Design review of a minibinder against a GatB/YqeY domain-containing protein

The target is a GatB/YqeY domain-containing protein, with this sequence: MIIEKMKQDQLAFRKSGDKEKAATLTFLLGKLSQDKNSTDEDAIALIKSTVKSTRASLEGHEAQLKQYEEEIAFMESYLPAQLSEEEIRDFLDTAVQNGDKITMSFMGKINMVAKAAGKTVDNQLAKTILQAYLI

The starting binder has this sequence: QSPELMARGREALAALRRNPGDKAARRRAREVARDIIEDQAEAKKKGEPSIALLLIVLLIAEVLAEEEEEEEEEEHHHH

A model of the two together, with the target as the first chain:
Amino acid sequence: MIIEKMKQDQLAFRKSGDKEKAATLTFLLGKLSQDKNSTDEDAIALIKSTVKSTRASLEGHEAQLKQYEEEIAFMESYLPAQLSEEEIRDFLDTAVQNGDKITMSFMGKINMVAKAAGKTVDNQLAKTILQAYLI
Amino acid sequence: QSPELMARGREALAALRRNPGDKAARRRAREVARDIIEDQAEAKKKGEPSIALLLIVLLIAEVLAEEEEEEEEEEHHHH
Repeated sequence: MIIEKMKQDQLAFRKSGDKEKAATLTFLLGKLSQDKNSTDEDAIALIKSTVKSTRASLEGHEAQLKQYEEEIAFMESYLPAQLSEEEIRDFLDTAVQNGDKITMSFMGKINMVAKAAGKTVDNQLAKTILQAYLI
Repeated sequence: QSPELMARGREALAALRRNPGDKAARRRAREVARDIIEDQAEAKKKGEPSIALLLIVLLIAEVLAEEEEEEEEEEHHHH
């Protein structure tokens, strides 16, 4: 679904003359095509890592800040909505209310439920929040 | 989000956990899980899915799967 949308949008941006967005999608789709069996999860991981690398490159390149921020926002527009901190806390509070002890295995449960809800997870954020429930 | 569905889900999960092999508890838990899944399909279309309700479904499914490995099921039985 994500990869198909990216392919459709790449063609549309080429036709409309949006060369920057087309080039961004060409880069991402080129990386994904290195593996014939790329999935939407592979696309999500690539986008997240590319955003992280782009942000790291902003240090020392402040004159290009707006361009990099626009590129990041465009790439992020393909990601599913992310679980908020409040949603993660509500998830864990619900588990505690149902008598569960919170363990690190709940990282898997958070990701399974997020996928069912059509959302993605910032696993570093979720892990940080979950660790507070272990105590 | 539906407070009634949440209450029904919690009650069904608790009953199932107390006696995982009870066929009536299992049937009620499957029914509530189905009702939550249907409710959440509509909520997802509106952009308002409930993570808490989906967790209840996941927990019910885990208990049901554990018992399914230990019991014969009528799903393969035909008269």

Nothing here comes from experiment: the structures and the effects on binding are all computed predictions.

Trial 1 combines I37->V, E38->K and I51->F, which are predicted to make the binder far inferior to the reference, the best design so far and at this point the starting one. Binder I37 and E38, in helix 2, have no stable contact with the target, while I51 in helix 3 rests against target L83, F91 and V113. The variant cannot be placed reliably on the target. An aromatic ring may be too bulky for that hydrophobic patch, but the effects of the swaps cannot be separated.

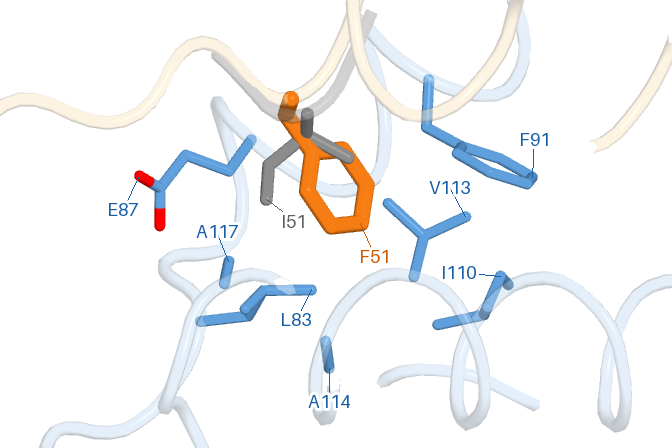
I51->F among target L83, F91 and V113, with the old side chain gray, the new one orange and target residues blue. Here and below, any dashes link polar atoms that lie close in one sampled model; the description keeps to bonds found in a majority of the models.

Trial 2 makes K44->R, I51->T and E62->T, and the forecast for this variant is that it binds much worse. In the reference, binder K44 in helix 2 hydrogen-bonds to the backbone of target A116 and leans on A117, and binder E62 in helix 3 forms a salt bridge with target K109. No dependable binding mode remains. Threonine plausibly offers too little nonpolar surface at 51, and it cannot supply the charge at 62.

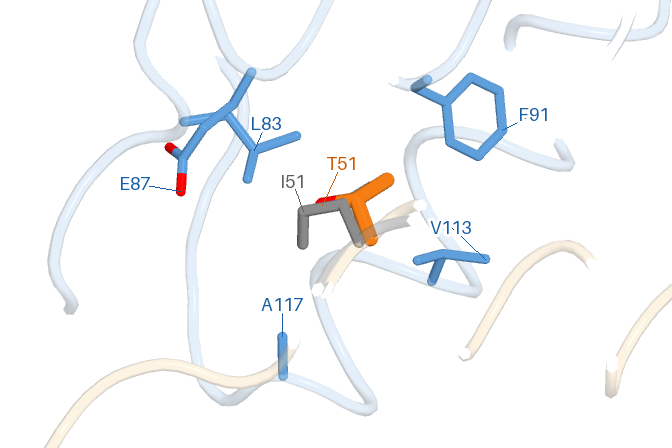
I51->T near target L83, F91 and V113, with the variant laid onto the earlier pose.

In trial 3, P49->V, A52->S and L55->W seem to diminish predicted affinity sharply. Binder P49, in the loop before helix 3, lies against target A117. Within that helix, A52 meets target T94, and L55 covers target F91, T94 and A95. The variant has no convincing placement. Tryptophan could crowd the helix away from the target, though the altered loop or the polar serine could also contribute.

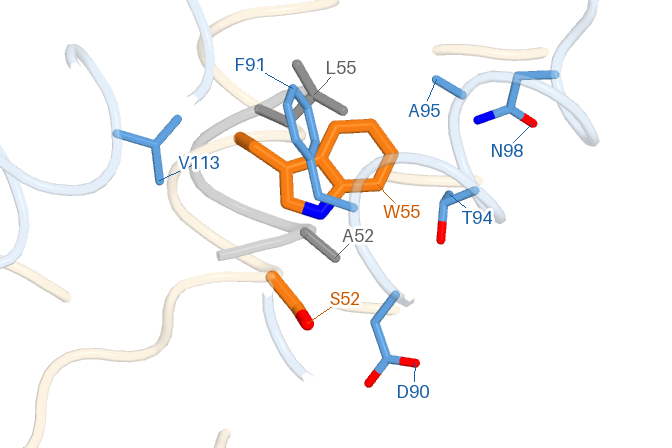
L55->W and A52->S beside target F91, T94 and A95.

Trial 4 carries L13->K, K44->E and E62->D, and compared with the reference it shows a large loss of computed affinity. Binder L13 in helix 1 only grazes target N98, and lysine puts a charge there. The other swaps reverse the charge beside target A116 and shorten the acid that reaches target K109. Glutamate cannot donate lysine's hydrogen bond to the backbone, but with no trustworthy pose for the variant, that is only one candidate cause.

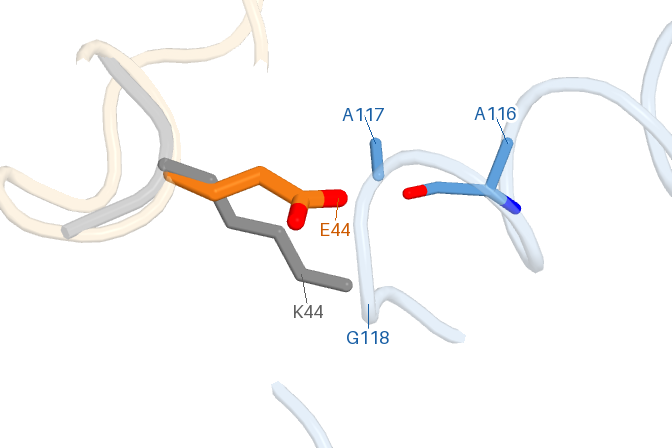
K44->E near target A116, A117 and G118, with the variant laid onto the earlier pose.

Once R10->H, I51->F and L55->N are in the sequence, in trial 5, affinity is expected to be far lower. Binder R10 in helix 1 hydrogen-bonds to target Q97 in the reference, and binder I51 and L55 both press on target F91. The variant finds no clear position. Putting a larger ring and a polar amide around the same phenylalanine may spoil the hydrophobic fit.

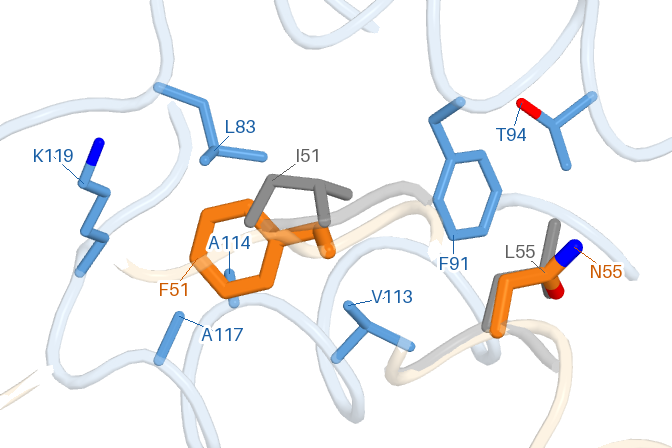
I51->F and L55->N near target F91, T94 and V113, with the variant laid onto the earlier pose.

Trial 6 tests L13->E alone, and its modelled affinity appears far lower than that of the reference. Although the leucine only brushes target N98, the complex is no longer predicted with any certainty. So light a contact does not explain the result. Leucine may help hold the binder's own helices together, a job that a charged side chain would do poorly.

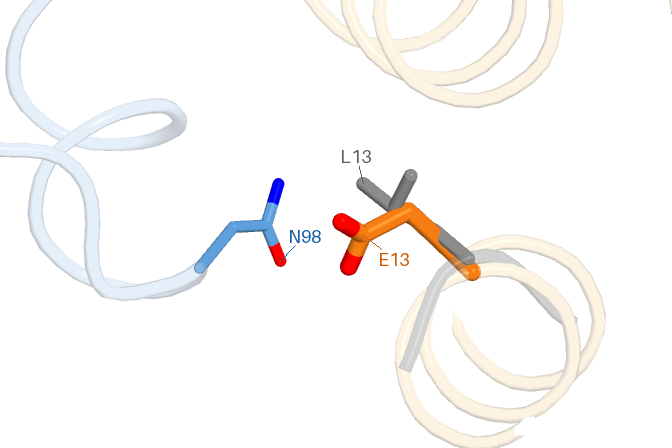
L13->E near target N98, with the variant laid onto the earlier pose.

In trial 7, A52->V is predicted to make the binder superior to the reference. Alanine at this helix 3 position touches target T94, and valine keeps that contact while also reaching target D90, a helical turn away. Its extra methyl groups probably fill space that alanine leaves open. The swap is carried forward into the new reference.

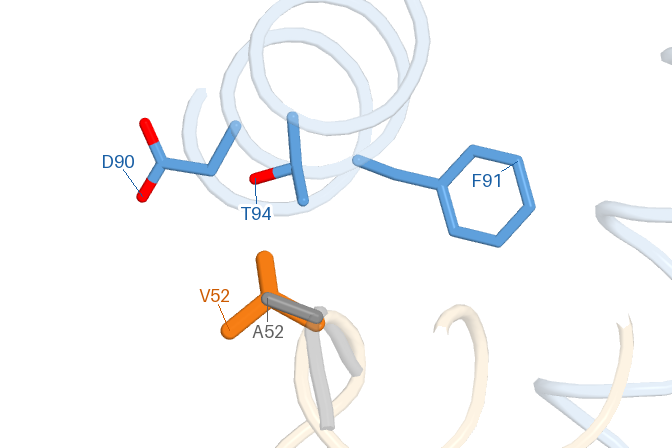
A52->V beside target D90, F91 and T94.

Trial 8 makes E62->S, and the prediction is that it binds the target worse. Binder E62 pairs with target K109, whereas the short, neutral serine makes no lasting contact. The missing salt bridge is the likely cost in this design, and the reference keeps its glutamate.

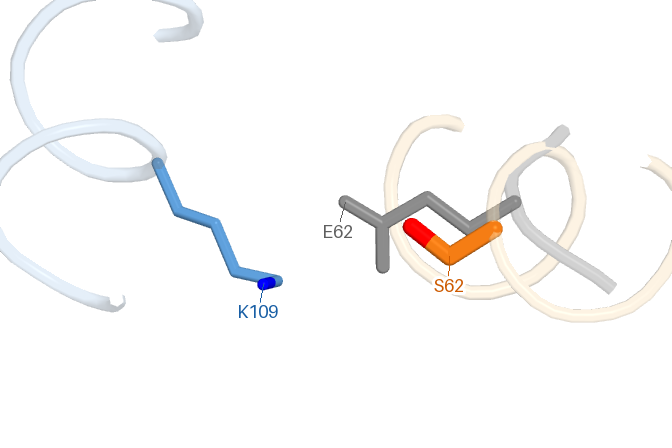
E62->S opposite target K109.

In trial 9, V52->Q seems to reduce computed affinity greatly. Glutamine still meets target T94 but gives up D90, and farther along helix 3, binder L58 loses its packing against target M112 and V113. This suggests that a long polar side chain at 52 changes how the helix sits, while compact valine lets it lie close.

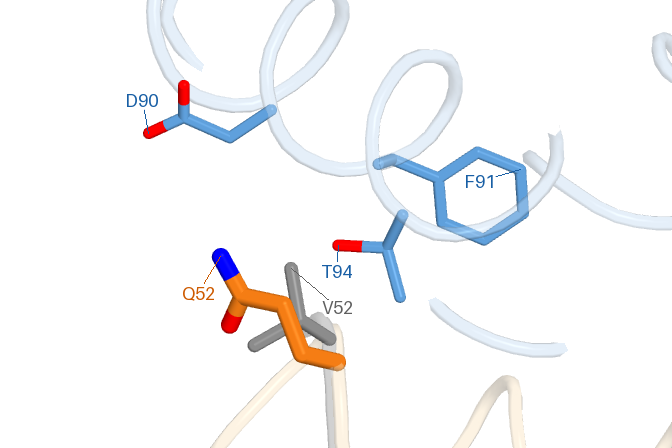
V52->Q beside target D90, F91 and T94.

Trial 10 brings R10->L, K44->Y and L58->E, and against the reference it shows a loss of predicted affinity. The binder moves to a different part of the target. Position 10 loses its hydrogen bond to target Q97. Binder Y44 leaves target A116 and A117 for F27, T50 and E71, hydrogen-bonding to the last. Binder E58 leaves target K109, M112 and V113 to sit by A22 and A23, with a salt bridge to target R14 and a hydrogen bond to target T26. A charge at 58 probably suits the original, largely nonpolar patch badly, though any of the swaps could drive the move.

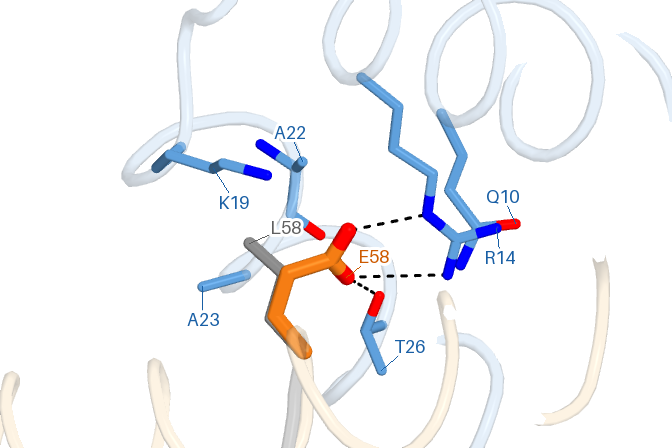
L58->E near target R14, A22, A23 and T26, with the old binder laid onto the new pose.

With R10->T in the sequence, in trial 11, affinity is expected to be higher. The arginine's hydrogen bond to target Q97 disappears, and threonine only skims target N98. That bond is evidently dispensable, but the contacts do not account for the gain. One possibility is that a long, flexible charged side chain costs more to hold in place than its bond returns. T10 joins V52 in the reference.

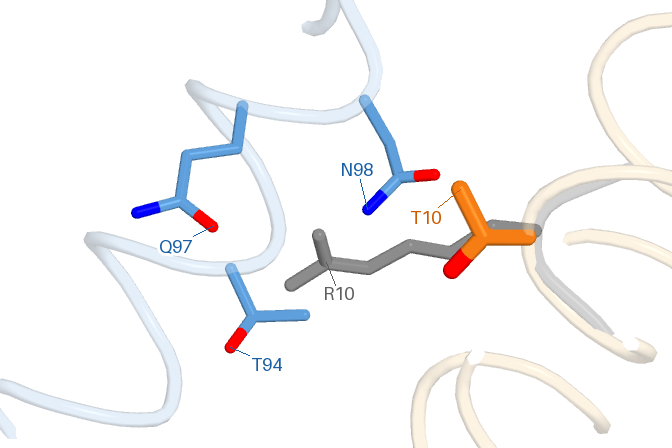
R10->T near target T94, Q97 and N98.

Trial 12 tries P49->E, whose modelled affinity is apparently much lower than the reference's. Glutamate in the binder's loop still touches target A117, as proline does, but binder K44 loses its own contact with that alanine. The added charge may disturb the loop or draw the nearby lysine away from the target.

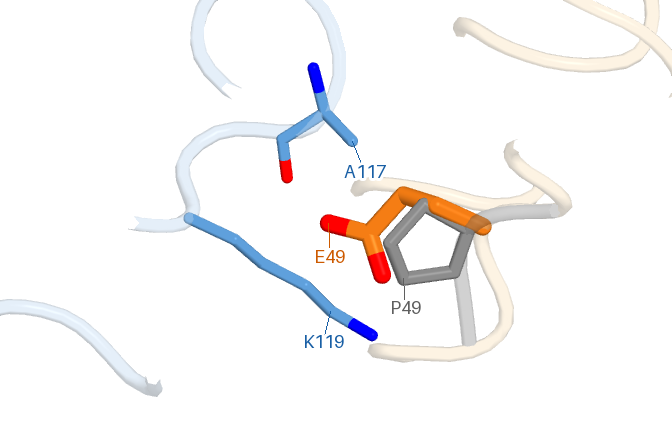
P49->E beside target A117 and K119.

In trial 13, M6->E, P49->A and L58->V together leave the binder far inferior to the reference in predicted binding. Binder M6 in helix 1 has a faint contact with target T94, which glutamate lacks. Binder A49 stays on target A117, and position 58 shifts from target K109 and V113 to M112 and V113. These modest changes do not explain so large a drop, and none of the swaps is tested alone.

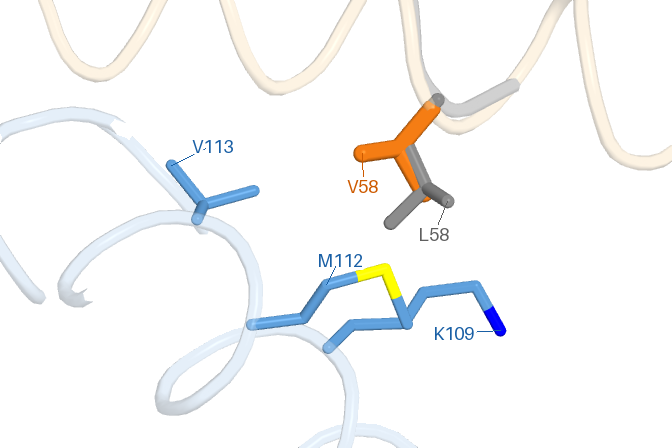
L58->V beside target K109, M112 and V113.

Trial 14 combines I51->N, L54->E and E62->S, and the computed verdict is that it binds much worse. In the reference, binder I51 nestles among target L83, E87, F91 and V113, and L54, a turn along helix 3, lies on target V113, A116 and A117. No credible complex emerges for the variant. Burying an amide and an acid against mostly nonpolar surface is probably costly, and the salt bridge to target K109 is removed as well.

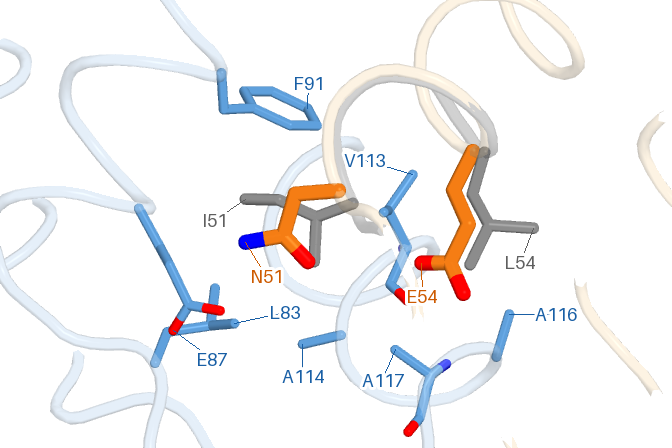
I51->N and L54->E near target F91, V113 and A117, with the variant laid onto the earlier pose.

In trial 15, T10->M, L13->F and L54->P seem to cut predicted affinity severely. Binder T10 is lightly in touch with target N98, L13 now sits against it, and both become bulkier. Proline at 54 removes the leucine covering target V113, A116 and A117, and it cannot donate a helical backbone hydrogen bond. A distorted helix 3 is a reasonable suspect, but the variant's placement is too uncertain to say.

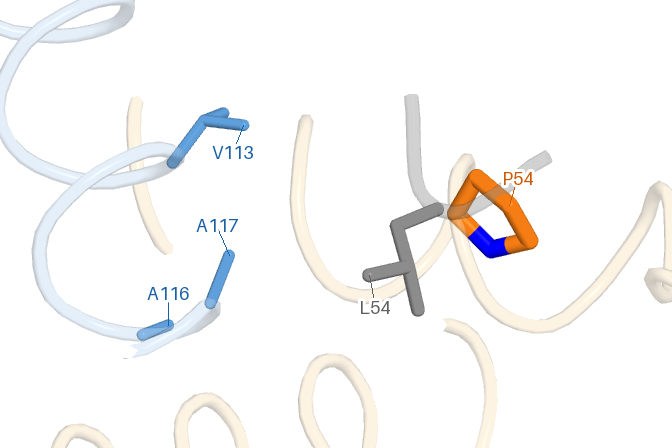
L54->P beside target V113, A116 and A117.

Trial 16 carries only L55->E and shows a large loss of modelled affinity relative to the reference. Leucine lies across target F91, T94 and A95, while the glutamate variant settles into no reliable pose. The likely reason is that a carboxylate would have to shed water against an aromatic ring and small neutral side chains, none of which offers it a positive charge.

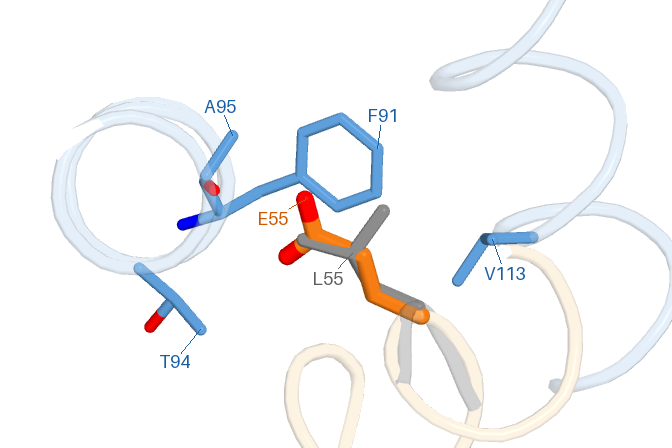
L55->E beside target F91, T94 and A95.

Once R17->H is introduced, in trial 17, affinity is predicted to be far lower. Binder R17 in helix 1 hydrogen-bonds to the backbone of target N98 and forms a salt bridge with target D100. Histidine scarcely reaches either. It is shorter and mostly uncharged at neutral pH, so this site appears to need arginine's length and positive charge.

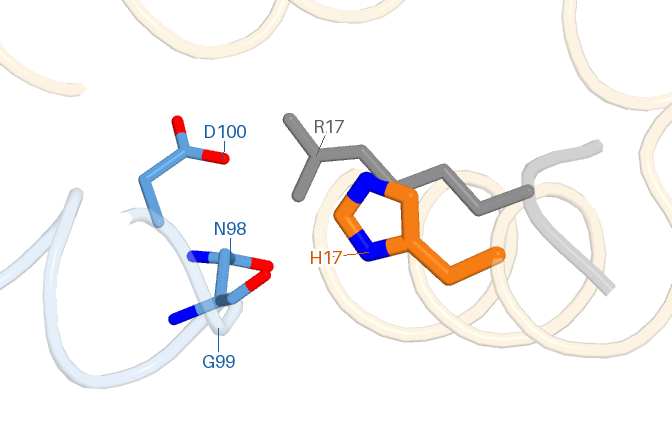
R17->H near target N98, G99 and D100.

Trial 18 makes E48->K, L55->A and L58->V, and the variant's computed affinity appears higher than that of the reference. Binder loop position 48 has no persistent target contact with either side chain. Binder A55 keeps target F91 and T94 but releases A95, which binder L59 takes up. Binder V58 retains target K109 and V113 and adds F91 and M112, and binder E62 now packs against K109. In exchange, binder I51 loses target V113, and binder V52 loses target D90 and T94.

The smaller side chains may let helix 3 settle differently around target F91. No single swap can be credited, and since L58->V also appears in trial 13, its value has to be judged with the swaps that accompany it. All three enter the reference.

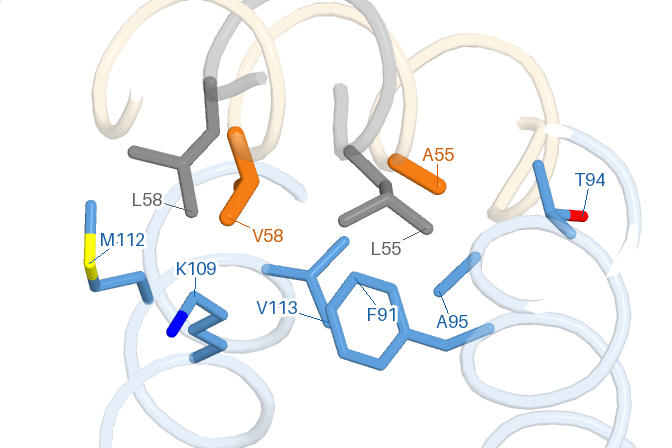
L58->V and L55->A among target F91, T94, K109, M112 and V113.

In trial 19, P49->A, E62->S and H79->N are expected to make the binder superior to the reference. Binder A49 keeps target A117 but drops the contact that proline has by now made with target K119. The backbone of binder G47 gains a hydrogen bond to that lysine, and binder K44 gains packing against target A116, perhaps because the loop can adjust without proline. Binder S62 only grazes target K109, and terminal position 79 has no stable contact before or after.

E62->S is unfavorable alone in trial 8, but there it removes a salt bridge, while here it removes a packing contact that may matter less. P49->A likewise occurs in both a losing and a winning combination, so the gain belongs to the set, and all three swaps are kept.

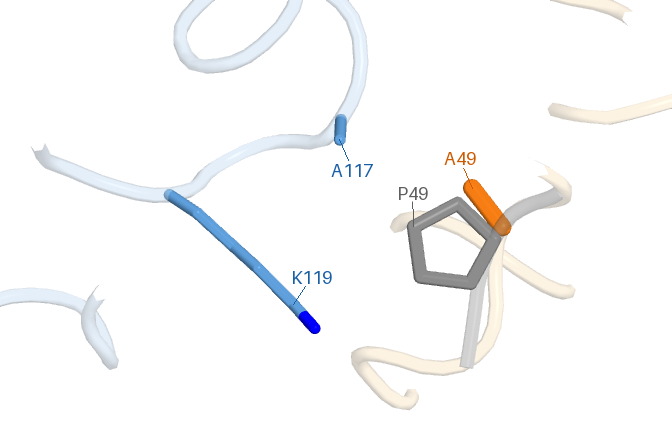
P49->A beside target A117 and K119.

The best design overall is that of trial 19, which differs from the start by R10->T, E48->K, P49->A, A52->V, L55->A, L58->V, E62->S and H79->N. It is predicted to bind far better than the starting binder, and its interface is modelled with confidence.

Its sequence is: QSPELMARGTEALAALRRNPGDKAARRRAREVARDIIEDQAEAKKKGKASIVLLAIVVLIASVLAEEEEEEEEEEHHHN

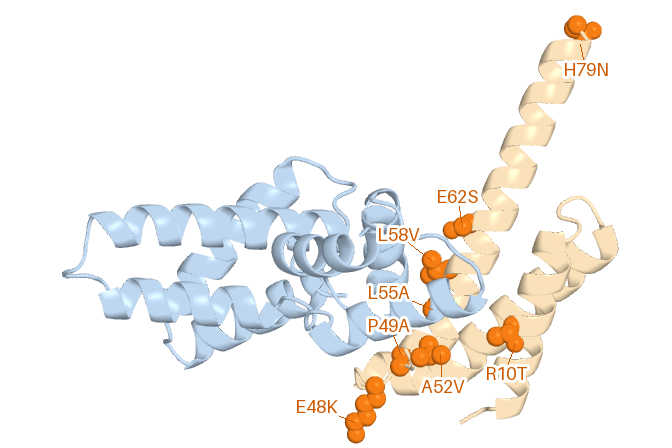
The whole final complex, with the target pale blue, the binder pale orange and the side chains that differ from the start as orange spheres.

For this target, the predictions favor a nonpolar helix face laid over F91 and its surroundings. Binder I51 meets target E87 and F91, L54 covers target A116 and A117, A55 meets target F91 and T94, V58 lies among target F91, K109, M112 and V113, and L59 rests on target A95. Small to medium aliphatic side chains suit this face. Valine also does better than alanine or glutamine at binder position 52, although its direct contacts do not persist in the final design.

Around that face, the predictions favor arginine at binder position 17 for target D100 and the N98 backbone, leucine at 13 beside target N98, and threonine over arginine at 10. The best design also keeps binder K44 against target A116, A117 and G118, and pairs a small residue at 49 with a backbone hydrogen bond from binder G47 to target K119. An acid at binder position 62 helps while it forms a salt bridge with target K109, but the final arrangement does without it.

The clearest things to avoid in the binder, each tested alone, are glutamate at 13, 49 or 55, histidine at 17 and glutamine at 52. On the weaker evidence of combined swaps, the predictions also disfavor aromatic or polar side chains at 51 and 55, an acid at 44, 54 or 58, and proline at 54 within the contact helix.